# A nanobody against a bacterial Clan AA aspartic protease

The starting design is a nanobody (VHH) that sits across exposed strands and loops of its target, a Clan AA aspartic protease from bacteria. All structures and binding outcomes here are computational estimates, and none has been measured.

Target sequence: MGKVIERVKFTSLFDPNKSIEVEAVIDTGATMVVLPQNLVDELGLKKVREVKVRYANNATEVKSIYGVVTIEIKGRTGNFDVLAEAEGSQPLIGQVVLEVLDLVVDPKTRTLIPNPRSPDMPMIEIL

Starting design: QVQLVESGGGLVQAGGSLRLSCAASGRTGSINVMGWFRQAPGKEREFVAAILLAYGSTYYADSVKGRFTISRDNAKNTVYLQMNSLKPEDTAVYYCAAAPIYYYDSSPGQNFDYWGQGTQVTVSS

A model of the two together, with the target as the first chain:
């Protein structure tokens, strides 16, 4: 099955004039949104903290977390932190975005779609 | 419908402290971030601080980092801005702001949809 790629608009929460629109890979094996450092800089995001990242091969390293971006994908919009990666790295949409925006990958079409259990209304109102 | 109600502004001498509060009411379940902006006379509104409600991550403008702290009361849909070591350049109207998650009726060219009325903070030298 090929990669799931979606067009994603990233906007700085703090400056609406700073916006980019790029293709990102939907990576359900990743937790966070990942952006290359050059896009983080273009958006003027603020560094918040560092985290230890664990890769599938059990290697770890320290990465920087920036925010906040407003992410618009498949007609849904929310605000998220991003993990900065090296310049030229692939933008990724991780599981946290899918869960917050209640989106799932449709394996038949290899596209991101609203949760089929509630396509008209998100089922995430818990508290 | 989300209403934001600010309190805690006032007059304080340089070096002093104030704590601003912002209580959210109405349809608050979709609110994803709350924050503070300020506007001095003749200047554009500028970002001060924000808290991302799902994660608790906090963000600050460089001009206030180390002096201001944003926090929240998880039970009350309320955020606070603790302002310490106040300077005359902190004088402004402070606005609480909130942004929701949009699920199926995307319209956002805008970063914050809900705003309070503002509370004046005046720091005298």
């Amino acid at each position: 099955m090929g990669k799931v790629i979606e067009r994603v608009k990233f906007t700085s929460l703090f400056d609406p004039n700073k916006s980019i629109e790029v293709e990102a890979v939907i990576d359900t094996g990743a937790t966070m949104v990942v952006l290359p450092q050059n896009l983080v800089d273009e958006l003027g995001l603020k560094k918040v903290r560092e985290v230890k990242v664990r890769y599938a091969n059990n290697a770890t390293e320290v990465k920087s977390i920036y925010g906040v971006v407003t992410i618009e994908i498949k007609g849904r919009t929310g605000n998220f932190d991003v993990l900065a990666e090296a310049e030229g790295s692939q933008p990724l949409i991780g599981q946290v975005v899918l869960e917050v925006l209640d989106l799932v990958v449709d394996p038949k079409t290899r596209t991101l779609i609203p949760n089929p259990r509630s396509p008209d209304m998100p089922m995430i109102e818990i508290l | 419908q989300v209403q934001l109600v600010e309190s805690g502004g006032g007059l304080v001498q340089a070096g002093g402290s104030l704590r601003l509060s912002c209580a959210a009411s109405g349809r608050t379940g979709s609110i994803n971030v709350m924050g503070w902006f300020r506007q001095a006379p003749g200047k554009e509104r500028e970002f001060v601080a924000a808290i991302l409600l799902a994660y608790g991550s906090t963000y600050y403008a460089d001009s206030v980092k180390g002096r201001f702290t944003i926090s929240r009361d998880n039970a009350k849909n309320t955020v606070y801005l603790q302002m310490n070591s106040l300077k005359p350049e902190d004088t402004a109207v402070y606005y609480c702001a909130a942004a929701p998650i949009y699920y199926y009726d995307s319209s956002p060219g805008q970063n914050f949809d809900y705003w309070g009325q503002g509370t004046q903070v005046t720091v005298s030298s």

Residues are numbered sequentially along each chain, with no antibody numbering scheme. In CDR1, N32 hydrogen-bonds to target N79. CDR2 covers target F14, V68 and F80 and hydrogen-bonds to D81. CDR3 pairs its backbone with target T77 and reaches L13 and V100.

Each step edits the parent sequence, the best design so far, and is compared with it. Edits are always to the binder.

## CDR2 and the surface around target V68

Step 1 combines L52I and A99T. L52 rests on target V68, N79 and F80, while A99 only grazes N79. This form of the binder is predicted to grip the target less tightly. It has no reliable modelled pose, and both edits are dropped. Each adds a branch close to the backbone, which may cause crowding near target N79.

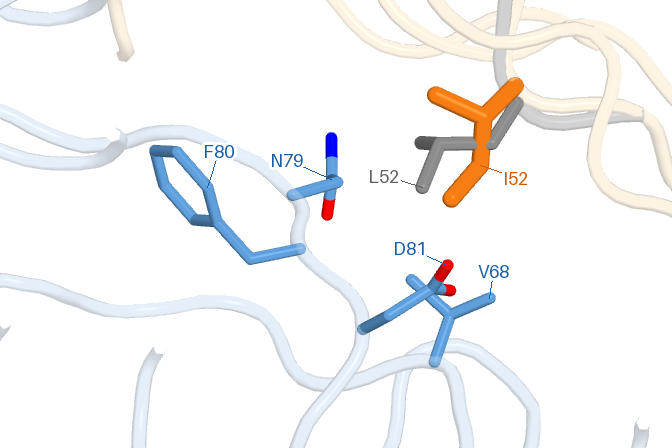
L52I laid onto the parent's pose near target V68, N79, F80 and D81, with the old side chain gray, the new one orange and target residues blue. Only one of the repeated predictions is pictured each time, with dashes for its possible hydrogen bonds; only those that persist from model to model count as bonds in the text.

Step 2 makes Y59Q. Y59 lies against target F14, V48, G67 and V68 and hydrogen-bonds to D81. The predicted binding call for Y59Q is a loss. The variant cannot be placed with confidence, and the parent stays. Glutamine can hydrogen-bond, but it probably covers this largely nonpolar patch less well than a flat ring.

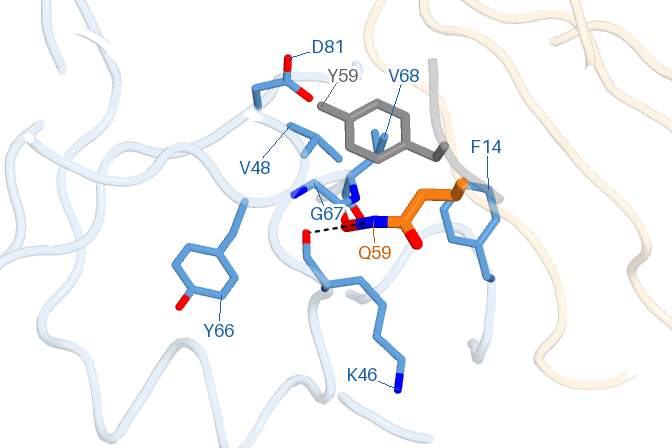
Y59Q among target F14, V48, V68 and D81.

Step 3 pairs L52F with Y103L. L52 contacts target V68, N79 and F80, and Y103 brushes G75, R76 and P122. L52F with Y103L — predicted call: worse. The pose is uncertain, and neither edit is kept. Phenylalanine may be too bulky at 52, though losing the ring at 103 could also matter.

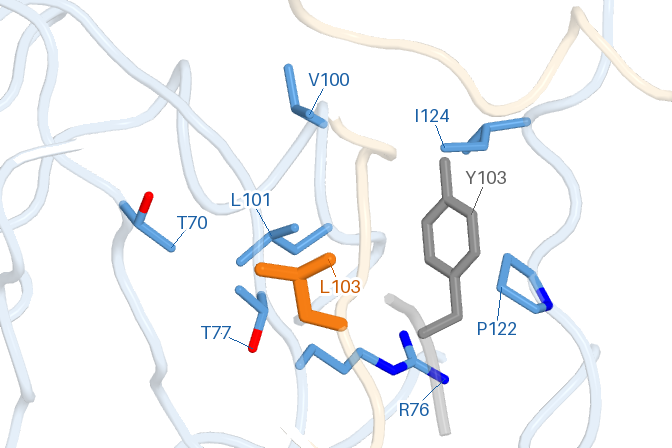
Y103L laid onto the parent's pose near target R76, L101 and P122.

Step 4 makes Y59H, replacing the tyrosine that spans target F14, V48, G67, V68 and D81. The Y59H form is predicted to hold the target more tightly, and it becomes the parent sequence. Histidine keeps the same contacts, including the hydrogen bond to D81. Taken with Y59Q, this suggests the site favors a ring bearing a polar group, although the contacts do not explain why the smaller ring does better.

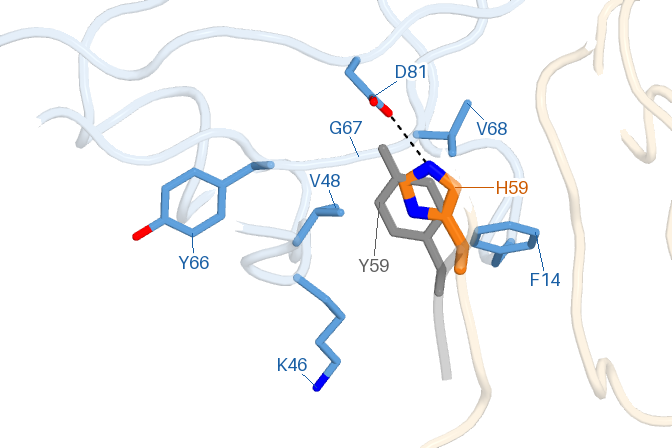
Y59H among target F14, V48, V68 and D81.

## CDR1 and the CDR3 backbone along target G75 to T77

Step 5 makes I31T at a CDR1 residue with no consistent target contact. The computed binding call is no change. Threonine also stays clear of the target, which probably explains the indifference. The parent keeps I31.

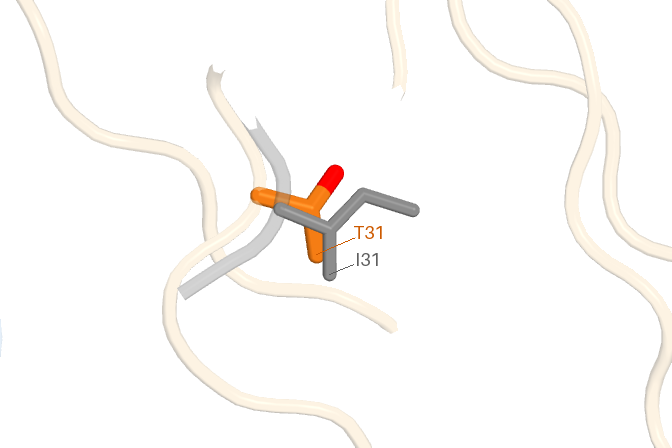
I31T, with no target residue near enough to draw.

Step 6 makes Y102P. Y102 rests on target T77, and their backbones are hydrogen-bonded. Y102P — predicted call: far worse. No dependable pose emerges, and the edit is dropped. Proline lacks an amide hydrogen and restricts the backbone, so it likely disrupts the pairing.

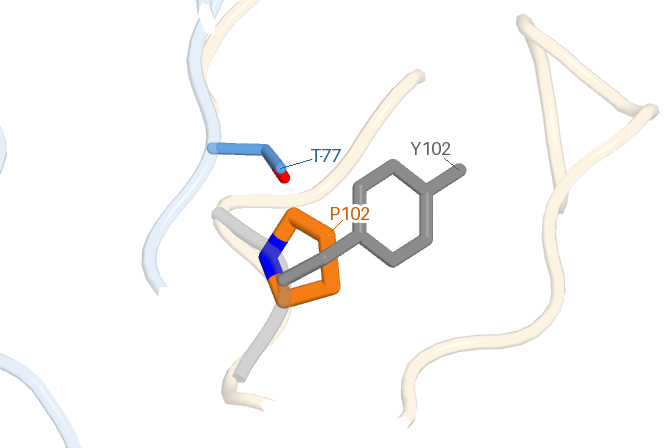
Y102P beside target T77.

Step 7 combines Y102P with Q110T. Y102 makes the backbone pairing with target T77, while Q110 has no lasting contact. This form is expected to grip the target far less tightly. Its placement is again uncertain, and the parent stands. Proline alone produces a large drop in step 6, so it is the likely cause here.

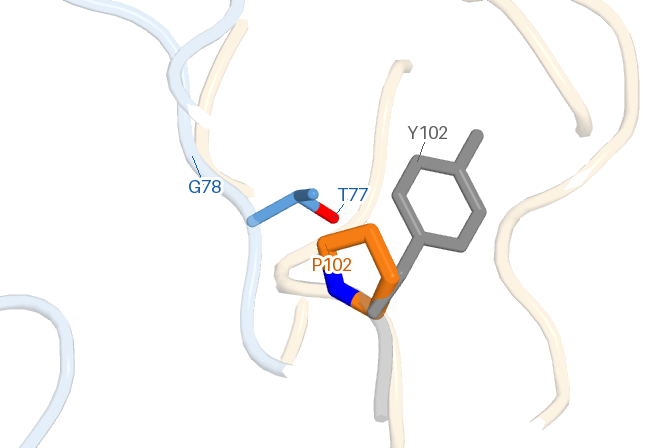
Y102P near target T77 and G78.

Step 8 makes I31V and Y104W. I31 is away from the target, and Y104 shares a backbone hydrogen bond with target G75. The predicted call for the pair is no change. V31 remains out of contact, while W104 loses that bond and only skims G75 and D120, suggesting the bond is dispensable. Neither edit is carried forward.

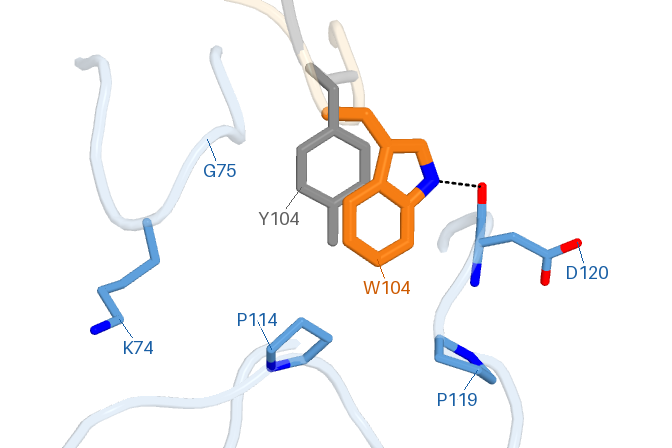
Y104W near target G75, P119 and D120.

## Polar contacts at target D81 and N79

Step 9 makes S57Y and T58W. S57 hydrogen-bonds to target D81, and T58 lightly touches V48. S57Y with T58W — computed call: far worse. The variant has no trustworthy pose and is set aside. The large rings may crowd CDR2 and break the bond to D81, but their effects cannot be separated.

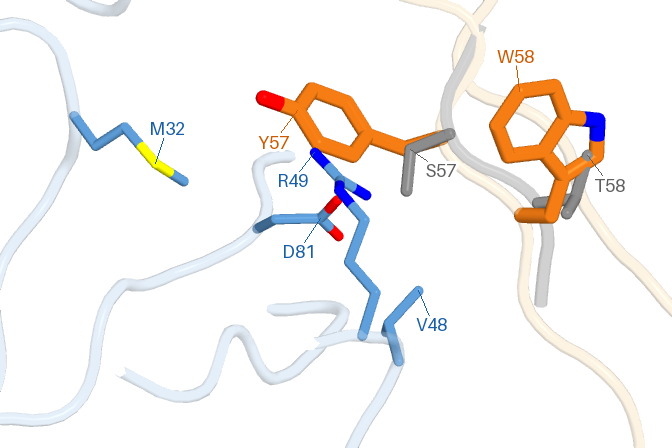
S57Y and T58W laid onto the parent's pose near target V48, R49 and D81.

Step 10 makes N32E. N32 sits against target N79, hydrogen-bonding to its backbone and side chain. The N32E form is predicted to bind far less tightly. It cannot be positioned reliably, so N32 stays. Glutamate is longer, charged and unable to donate side-chain hydrogen bonds, which probably spoils the fit to N79.

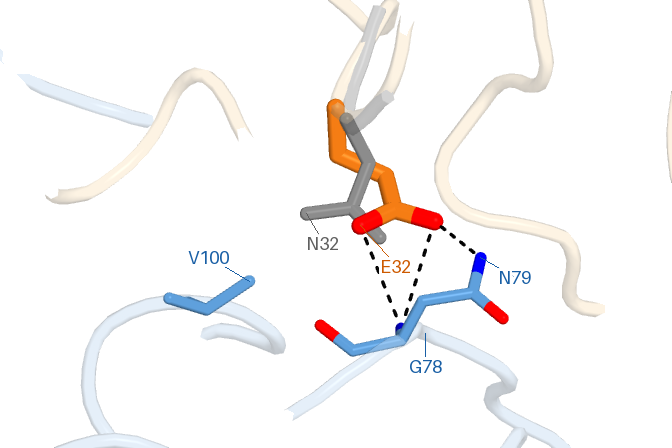
N32E near target G78, N79 and V100.

## CDR3 and the flanks at target L13, R76 and V100

Step 11 combines Y103T and F112L. In the current parent, Y103 lies against target R76, M121 and P122, and F112 against L13. The predicted binding call is a loss. T103 keeps M121 and P122 but no longer reaches R76. L112 still touches L13, and binder N111 gains a hydrogen bond to the backbone of target S12. Either smaller side chain could bury less surface, and both edits are dropped.

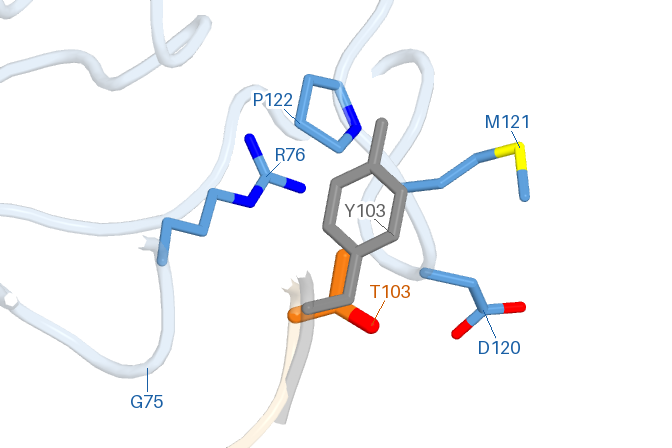
Y103T near target R76, M121 and P122.

Step 12 makes Q110S and N111R. Q110 has no persistent contact, and N111 leans on target L13. Q110S with N111R — predicted call: better. S110 makes no regular contact in this model and R111 only grazes L13, so the contacts do not account for the gain. Both edits enter the parent sequence.

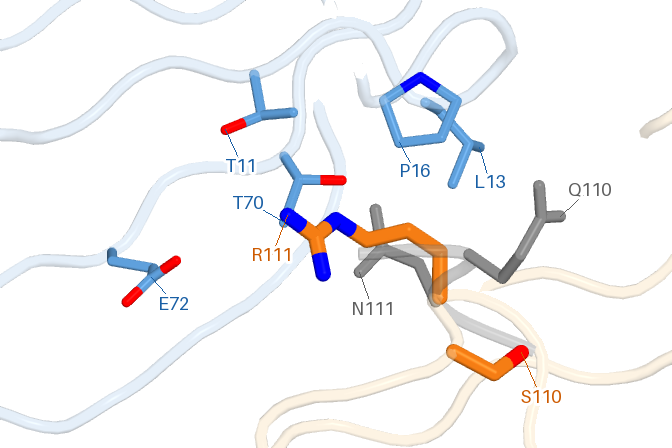
N111R and Q110S near target T11, L13, T70 and E72.

Step 13 makes P100V, where the proline just brushes target T77. The P100V form is predicted to grip the target more tightly and becomes the parent. Valine touches T77 just as lightly, but binder Y103 gains a backbone hydrogen bond to target R76, while Y104 loses its bond with G75. Removing proline may let CDR3 settle differently along the target.

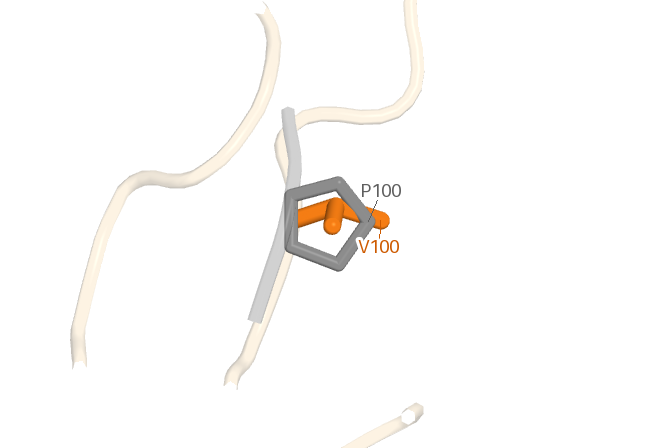
P100V, with no target residue near enough to draw.

Step 14 pairs A54I with Y103R. A54 has slight contact with target V100. Y103 rests on target R76, L101 and P122, with a backbone hydrogen bond to R76. The computed binding call is a gain, and both edits are kept.

I54 now nestles against target F80 and V100. R103 gives up P122, keeps the other contacts and hydrogen-bonds to the backbone of target V100. Elsewhere, binder L52, Y55 and Y104 gain contact with target D81, F80 and P119 respectively, and Y55 loses a hydrogen bond to the D81 backbone. Fuller nonpolar packing and arginine's long polar reach are both plausible contributors, but neither is tested alone.

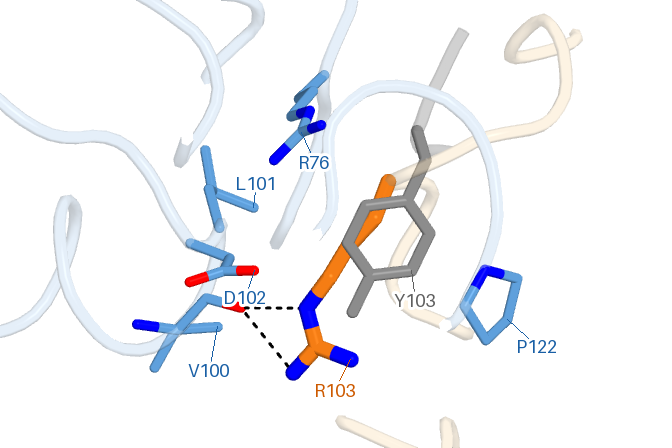
Y103R near target R76, V100, L101 and D102.

## CDR2 over target N79 to D81

Step 15 makes L52F and T58A. L52 now lies on target N79, F80 and D81, and T58 skims V48. L52F with T58A — predicted call: far worse. No clear pose forms, and the parent is unchanged. As in step 3, phenylalanine may overfill the site, though it has a partner edit both times.

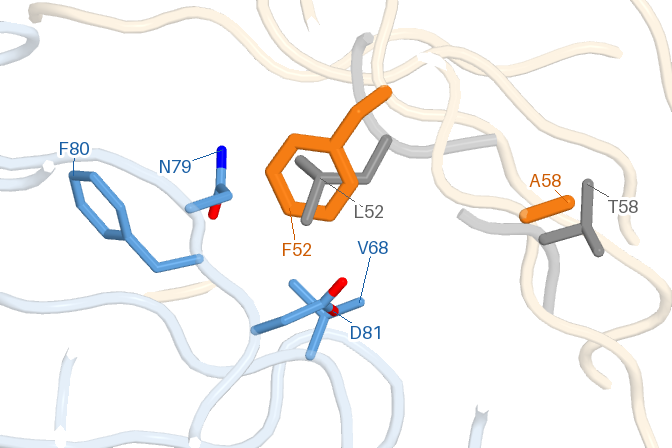
L52F and T58A laid onto the parent's pose near target V68, N79, F80 and D81.

Step 16 makes L52S, replacing the leucine over target N79, F80 and D81. The L52S form is predicted to grip about as tightly, and the parent keeps leucine. Serine makes no sustained contact. Binder A99 picks up target L13, while H59 loses its bond to D81 and Y104 its contact with P119. Position 52 seems to tolerate empty space more readily than extra bulk or altered branching.

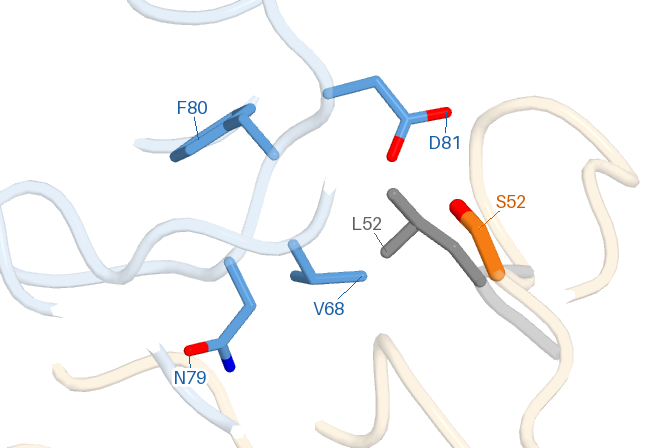
L52S near target V68, N79, F80 and D81.

## What the target wants from a binder

The best design comes from step 14. It carries A54I, Y59H, P100V, Y103R, Q110S and N111R, and is predicted to bind far better than the start, with a confidently modelled interface.

Final design: QVQLVESGGGLVQAGGSLRLSCAASGRTGSINVMGWFRQAPGKEREFVAAILLIYGSTHYADSVKGRFTISRDNAKNTVYLQMNSLKPEDTAVYYCAAAVIYRYDSSPGSRFDYWGQGTQVTVSS

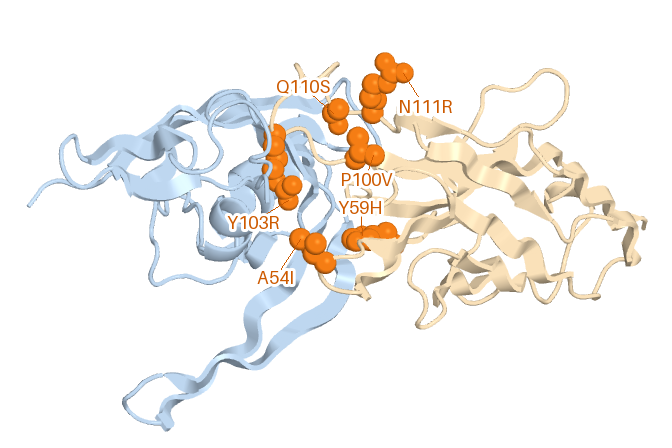
The whole final complex, with the target pale blue, the binder pale orange and the changed side chains as orange spheres.

The predictions favor a precise polar fit to the target's strands: asparagine at binder 32 for N79, and a backbone at 102 free to pair with T77. In CDR2 they favor histidine at 59, over the F14, V48 and V68 patch, and retaining a small hydrogen-bonding residue at 57 for D81. Nonpolar cover completes the core, with I54 and Y55 on target F80, and V33, F47 and F112 on L13 or F14.

In CDR3, they favor valine over proline at 100. Arginine at 103, reaching target R76 and V100, is supported only together with I54, and S110 and R111 only as a pair. In the final model, S110 hydrogen-bonds to target T70, and binder D62 forms a salt bridge with target K46. Position 31 appears tolerant, and 52 accepts leucine or serine.

The predictions argue against proline at 102, glutamate at 32 and glutamine at 59. On the evidence of paired edits, they also disfavor phenylalanine or isoleucine at 52, large rings at both 57 and 58, and shrinking 103 and 112 together.